Substitutions in a minibinder against Vibrio ferrochelatase

The target was ferrochelatase from Vibrio, with the sequence: MFDGLAKALRQLPVVPELHFIRDYHDHPLYIQALAKSVRASWQQHGQGDLLLCSYHGIPKRYAQNGDIYPEHCLKTTELLAQALGLPQDKVMMTYQSQFGKEEWLQPYTDKTMEALPRQGIKKLDVICPAFSVDCLETLEEIAEQNQEIFLHSGGEAFHYVPCLNDSQSHIELMAALVKVDC

The starting binder was: NEELEEFYNRLIEAIEKGDYSFGELLSQFEYFYFSVDYESMSEEDKEMFKTIAKLFVEVYKEINQ

The predicted pose of the binder on its target:
Amino acid sequence: MFDGLAKALRQLPVVPELHFIRDYHDHPLYIQALAKSVRASWQQHGQGDLLLCSYHGIPKRYAQNGDIYPEHCLKTTELLAQALGLPQDKVMMTYQSQFGKEEWLQPYTDKTMEALPRQGIKKLDVICPAFSVDCLETLEEIAEQNQEIFLHSGGEAFHYVPCLNDSQSHIELMAALVKVDC
Amino acid sequence: NEELEEFYNRLIEAIEKGDYSFGELLSQFEYFYFSVDYESMSEEDKEMFKTIAKLFVEVYKEINQ
């Protein structure tokens, strides 16, 4: 779809995160890179009570019409938990960046941040798997705004796990995708 | 592929000027990769993707030696 319309893409909104999850969601090097990032955060800050995986959202009607993006998000979350040795009750997934008045796929990250402290979750680890590089949707929305929501709702610690950015793991994943030896 | 060559030239210019964010360039490369069907591309186009990827690997090594 995108390749045949590459020159026309300048006219359309670009949502790279959706393609990232559609194409990488179960790639072993992607899962290993995410797990390494989480373990590095645990080493630095201590392991939280829960790992929250926040994904870019989509309108609910897309999922109702058969979009498999949510299934890929779930698979990424499950594989990451397995790589980290986390049981199901220590990991969850949510959707961020909803826009407009239309209902988007739930659960919403910001509403989850508000609710978790009342459920006994006081120390939270947060990762944004759909984003390969930190941006406004990870740094401003999650690392700042959602941290404030969590802490003001009774949370005690919020550990933001950075995106892959310029890490060695990210370079190794990219090289593997185009079949280049590192 | 004309777009792939233009990306390569932009990348070379950005690196030579030292005016770049490595992560942002990598994200743009990944966006370009996802906007095409890589496995169905010609061998010439695949070699250009590989050339670009090798450049990223070399830049990463220089930054981190």
């Amino acid at each position: 779809m995108f390749d045949g319309l590459a020159k026309a893409l300048r006219q359309l909104p670009v949502v790279p995160e959706l393609h990232f999850i559609r194409d990488y969601h179960d790639h072993p090097l992607y899962i290993q890179a995410l797990a390494k990032s989480v373990r590095a955060s645990w080493q630095q800050h201590g392991q939280g009570d829960l790992l929250l995986c926040s994904y870019h959202g989509i309108p609910k009607r897309y999922a109702q019409n058969g979009d498999i993006y949510p299934e890929h998000c779930l698979k990424t979350t499950e594989l990451l938990a397995q790589a980290l040795g986390l049981p199901q009750d220590k990991v969850m997934m949510t959707y961020q960046s909803q826009f407009g008045k239309e209902e988007w796929l739930q659960p919403y990250t910001d509403k989850t941040m508000e609710a978790l402290p009342r459920q006994g979750i006081k120390k939270l680890d947060v990762i944004c798997p759909a984003f390969s590089v930190d941006c406004l949707e990870t740094l401003e929305e999650i690392a700042e705004q959602n941290q404030e929501i969590f802490l003001h709702s009774g949370g005690e610690a919020f550990h933001y796990v950075p995106c892959l950015n310029d890490s060695q793991s990210h370079i190794e994943l990219m090289a593997a995708l185009v079949k280049v030896d590192c | 592929n004309e777009e792939l060559e233009e990306f390569y030239n932009r990348l070379i210019e950005a690196i030579e000027k030292g005016d770049y964010s490595f992560g942002e360039l990598l994200s743009q490369f990944e966006y370009f990769y996802f906007s095409v069907d890589y496995e169905s591309m010609s061998e010439e186009d695949k070699e250009m993707f590989k050339t670009i990827a090798k450049l990223f690997v070399e830049v990463y090594k220089e930054i981190n030696q």

All structures and binding changes described here were predicted computationally, and none was confirmed by measurement.

In the first mutant, S35→A and Y60→S greatly decreased predicted affinity relative to the starting design, which remained the incumbent. Binder position 35 had no stable contact in either form. Y60, on the binder's third helix, had hydrogen-bonded to the backbone of target Q168 and rested against Q168 and I171. Serine kept only the I171 contact, and the binder shifted. Losing the ring's reach and surface was the likelier cause, although it was not tested alone.

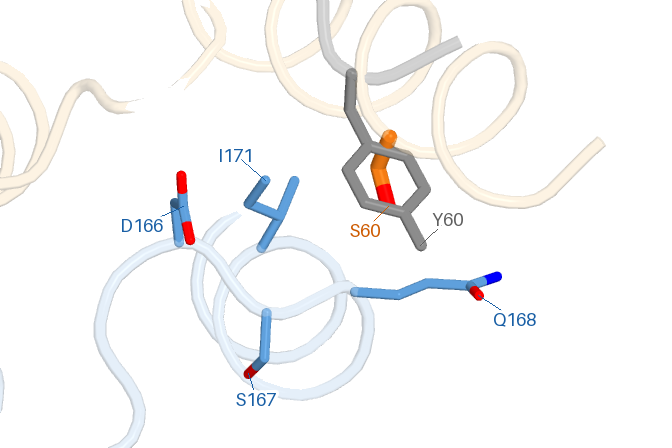
Y60→S near target Q168 and I171, with the old side chain in gray, the new one in orange and target residues in blue. Only one of the repeated predictions is pictured each time, with dashes for its possible hydrogen bonds; the text counts only contacts that most of the models share.

G23→N with F34→Y gave a much worse predicted binder, one that could not be placed reliably on the target. Both sites lay on the second helix, where G23 had grazed target V133, N165 and D166, and F34 had lain against target H19, F20, D23 and Y24. Asparagine may have crowded a close approach, or the tyrosine hydroxyl may have fitted poorly.

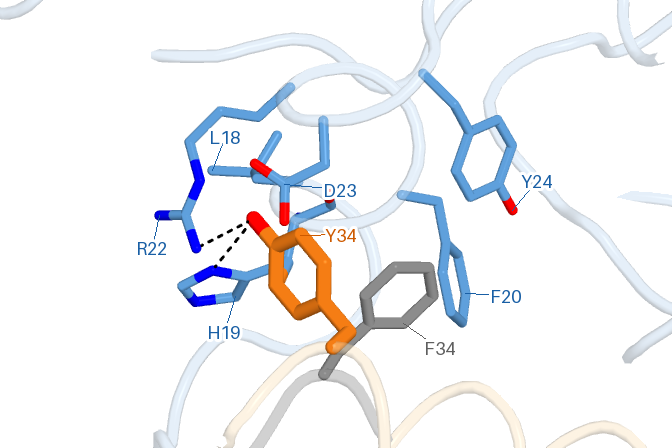
F34→Y near target H19, F20, D23 and Y24.

When F29→T and E39→K were introduced, modelled binding weakened sharply and no dependable complex emerged. Binder F29, on the second helix, had covered target M174 and V178, a greasy patch that threonine would cover less well. Binder E39, in the following loop, had formed a salt bridge with target K179, so lysine would replace an attraction with like charges.

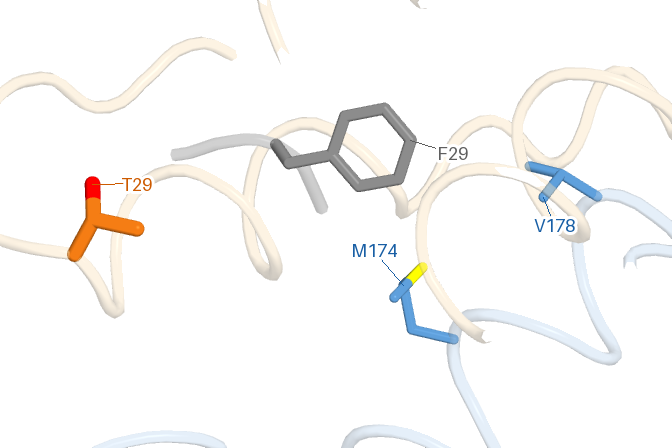
F29→T near target M174 and V178, overlaid on the incumbent's pose.

The E30→H and F56→V substitutions greatly reduced computed affinity and left the binding position uncertain. Binder E30, in the middle of the second helix, had hydrogen-bonded to target S132 and H170, a geometry that histidine might not reproduce. On the third helix, F56 had touched target M174, which the shorter valine might not reach.

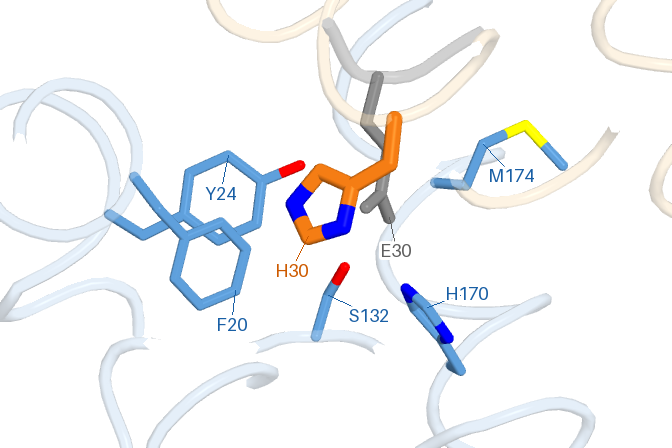
E30→H near target S132 and H170, overlaid on the incumbent's pose.

Y31→M with Y38→V made a far poorer predicted binder, again without a trustworthy complex. Binder Y31, on the second helix, had leaned on target P16. The loop residue Y38 had touched target V178 and hydrogen-bonded to its backbone. Valine has no side-chain group for such a bond, which offered one plausible explanation.

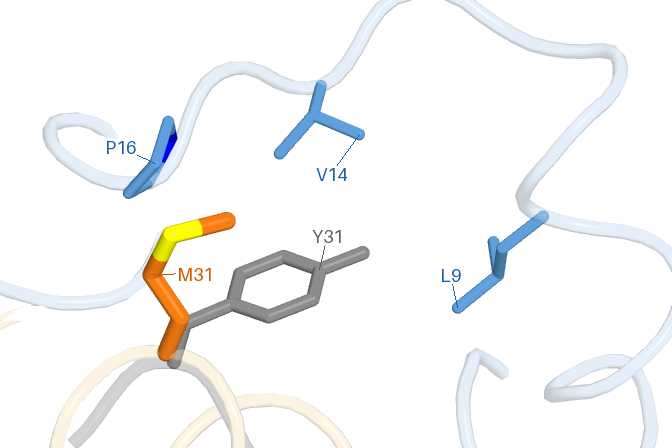
Y31→M near target P16, overlaid on the incumbent's pose.

With L26→F and E39→A, binding was expected to weaken greatly, and the binder found no clear placement. Its L26, on the second helix, had nestled among target H170, I171 and M174, where a rigid ring may have been too bulky. Alanine at 39 also removed the charge that had paired with target K179.

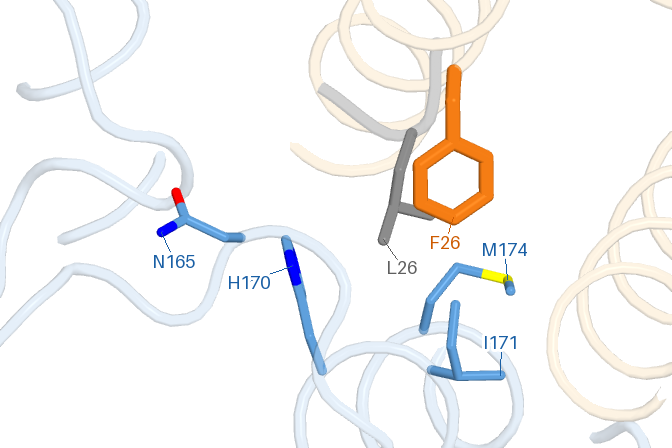
L26→F near target H170, I171 and M174, overlaid on the incumbent's pose.

Together, E30→A and S35→R cut predicted affinity severely, with no reliable complex to inspect. Alanine could not make the hydrogen bonds from binder E30 to target S132 and H170, while arginine put a long, charged side chain where there had been no lasting contact. Both mutants that replaced E30 had fared badly, but each carried another substitution.

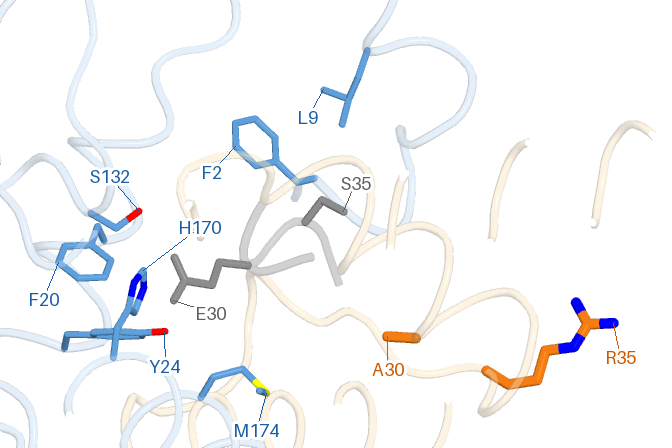
E30→A and S35→R with target F20, Y24, S132 and H170, overlaid on the incumbent's pose.

Y31→T with A53→M produced a better predicted binder, which became the incumbent. On the third helix, A53 had touched target M174 and V180, and methionine extended this to A175 and V178. Its flexible, nonpolar chain plausibly filled space that alanine had left empty. Binder T31 gave up the contact with target P16 and only skimmed L5 and F20. As the binder shifted, its E30 gained a hydrogen bond to target Y24, while its F34 and F49 lost close contact with target H19 and V178, respectively. The gain could not be assigned to methionine alone.

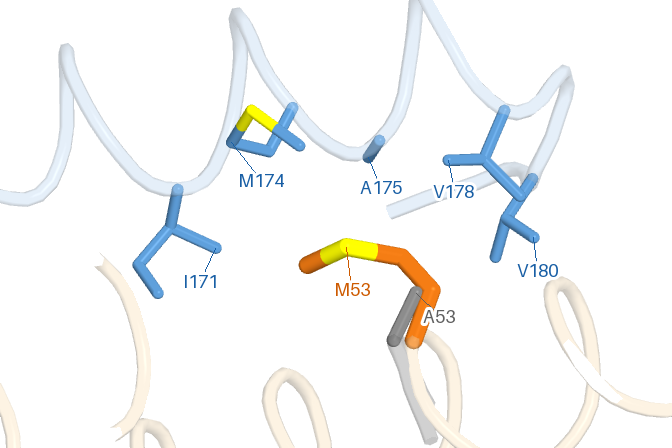
A53→M near target I171, M174, A175, V178 and V180.

Adding G23→S and S35→R to this incumbent weakened modelled binding greatly and left no credible placement. Binder G23 had made only glancing contact with target V133, N165 and D166, and S35 had made none that lasted, so the old contacts did not explain the loss. Arginine at 35 had now appeared twice in poor mutants, making it a suspect.

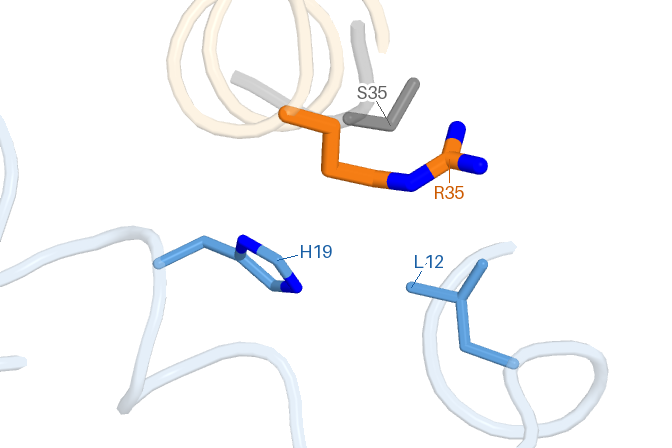
S35→R near target L12 and H19, overlaid on the incumbent's pose.

E24→P and K61→T lowered computed affinity steeply, and the complex could not be modelled with confidence. Binder E24 had merely brushed target M1, and binder K61, on the third helix, had brushed target C182. Such faint contacts explained little. Proline lacks the backbone NH used in helical hydrogen bonding and may have distorted the second helix.

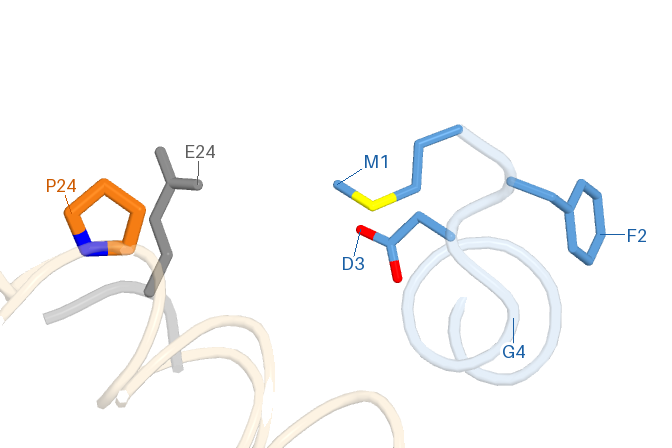
E24→P near target M1, F2, D3 and G4.

G23→A with M48→L brought essentially no change in predicted binding, and the incumbent was retained. Alanine at binder position 23 made firmer contact with target V133 and N165, suggesting room for a small side chain. Position 48, on the third helix, stayed out of contact with either residue in place.

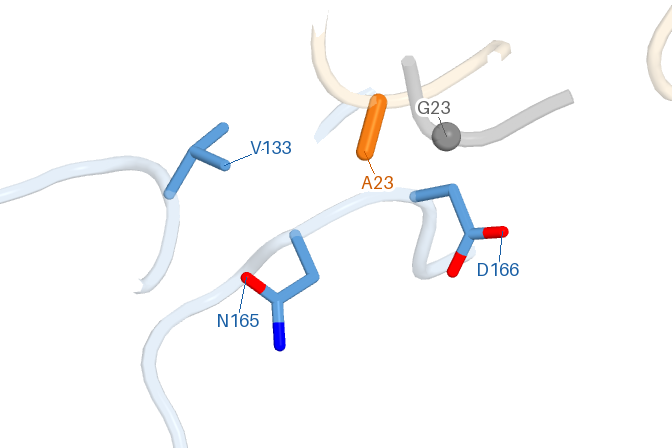
G23→A near target V133, N165 and D166.

On introducing L26→N and F34→K, predicted binding fell far below the incumbent's, with no convincing complex. Binder L26 had lain against target H170, I171 and M174, and binder F34 now rested on target D23, Y24 and L177. Both replacements put polar groups where nonpolar side chains had fitted, and burying them was probably costly.

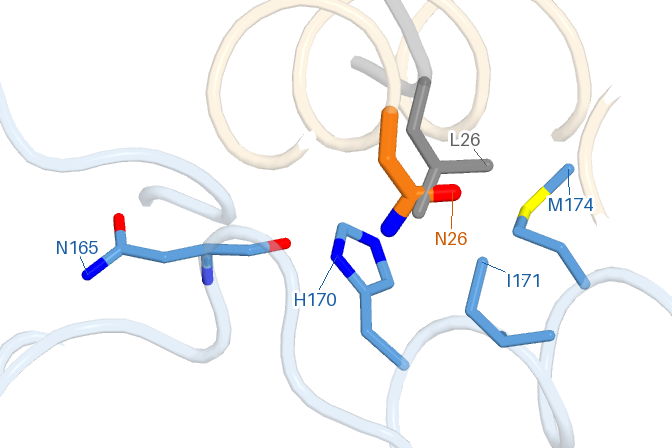
L26→N near target H170, I171 and M174, overlaid on the incumbent's pose.

The E24→Q and F29→L pair decreased predicted affinity, though less drastically. Binder Q24 lost the faint touch on target M1, and L29 no longer held target M174 and V178. The binder shifted, its F22 leaving target D166 and I171 and its F34 exchanging target L177 for H19. Leucine preserved the nonpolar character at 29, so the result suggested that the ring's size and shape mattered too.

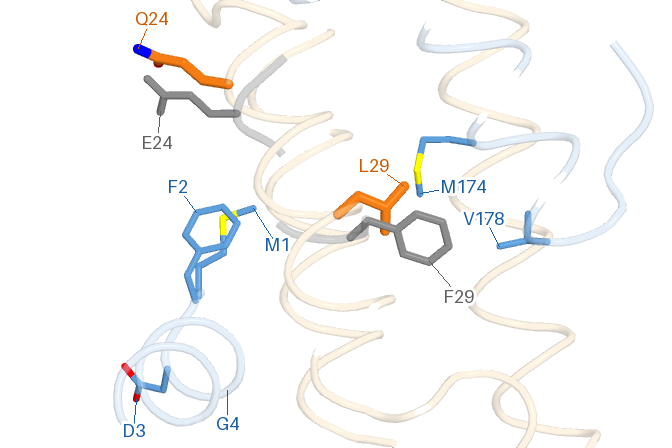
E24→Q and F29→L with target M1, M174 and V178.

S27→G with V57→I yielded a better predicted binder and a new incumbent. On the third helix, V57 had only grazed target I171 and C182, whereas the larger isoleucine settled against C182. On the second, glycine gave up the hydrogen bond from S27 to target S132 and most of its contact with target V133. That bond was apparently dispensable. The binder shifted, and either the added nonpolar contact or the room freed by glycine could have helped.

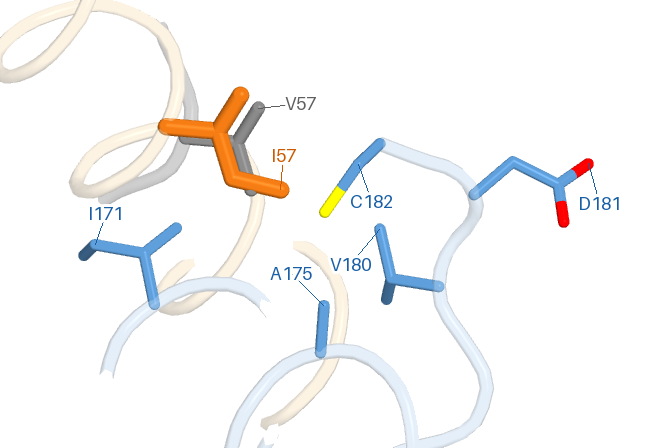
V57→I near target I171, V180 and C182.

Once T31→P and F49→T were introduced, modelled binding became much weaker and the binder adopted a different pose. Binder position 31 had no persistent contact before or after, but proline could have bent the helix bearing E30, Y33 and F34. Binder F49, on the third helix, had lightly touched target V178. Threonine lost that contact and may also have supported the binder's fold less well.

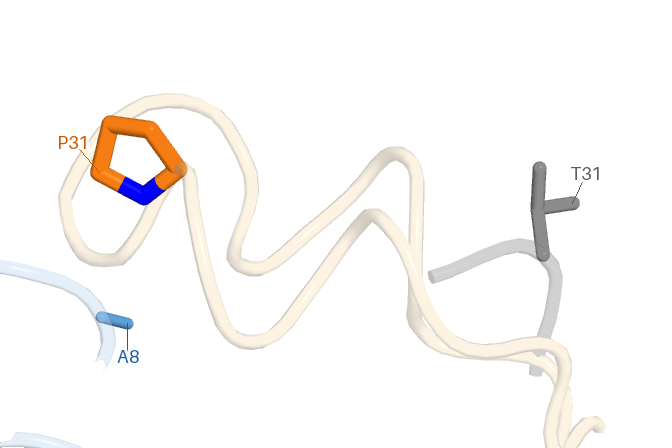
T31→P near target A8, with the incumbent overlaid on the mutant's pose.

G23→S and Y60→W increased predicted affinity, and this mutant became the incumbent. Binder S23 replaced a glancing approach with contact to target N165 and a hydrogen bond to the backbone of target D166. Binder W60 kept the tyrosine's contacts with target Q168 and I171 and also hydrogen-bonded to the D166 backbone, as the pose shifted. Both new side chains could donate hydrogen bonds, which plausibly suited this target loop. Since serine at 23 was accommodated here, its earlier poor showing may have reflected S35→R or the different background.

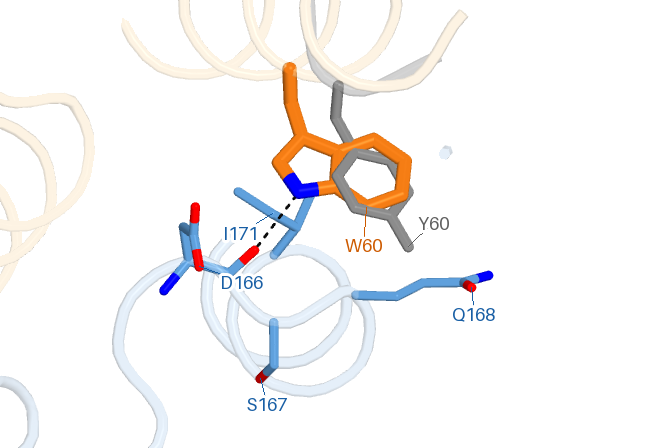
Y60→W near target D166, S167, Q168 and I171.

That mutant was the best design overall, with a confidently modelled interface and far better predicted binding than the start. It carried G23→S, S27→G, Y31→T, A53→M, V57→I and Y60→W.

Its sequence was: NEELEEFYNRLIEAIEKGDYSFSELLGQFETFYFSVDYESMSEEDKEMFKTIMKLFIEVWKEINQ

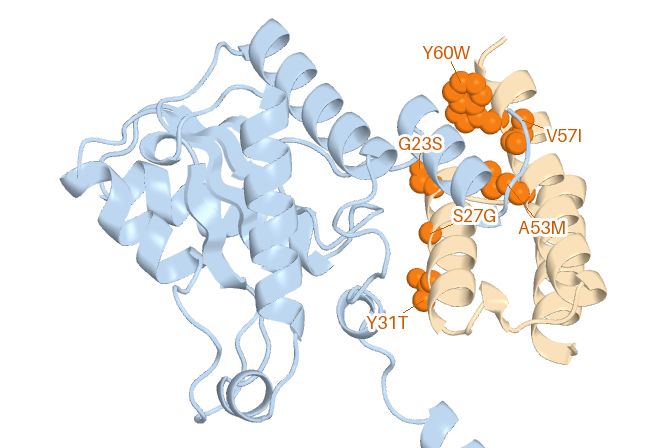
The final complex, with the target in pale blue, the binder in pale orange and side chains differing from the start as orange spheres.

The predictions favored nonpolar coverage of target I171, M174, A175, L177, V178 and V180. On the binder, that meant leucine at 26, phenylalanine at 29 and 34, and a long, flexible methionine at 53, supported by the unchanged F22, Y33 and F49. Around this patch they favored specific polar partners: glutamate at 30 for target Y24, S132 and H170, tyrosines at 33 and 38 for the backbone of target L177 and V178, and glutamate at 39 for target K179. At the target's D166 loop, they favored a small hydrogen-bond donor at binder position 23 and a large aromatic one at 60.

Because every substitution came in a pair, these preferences remained inferences. The predictions argued against proline in the second helix, arginine at 35, a ring at 26, polar side chains at 26 or 34, smaller ones at 29 or 60, and losing the acid at 30 or 39.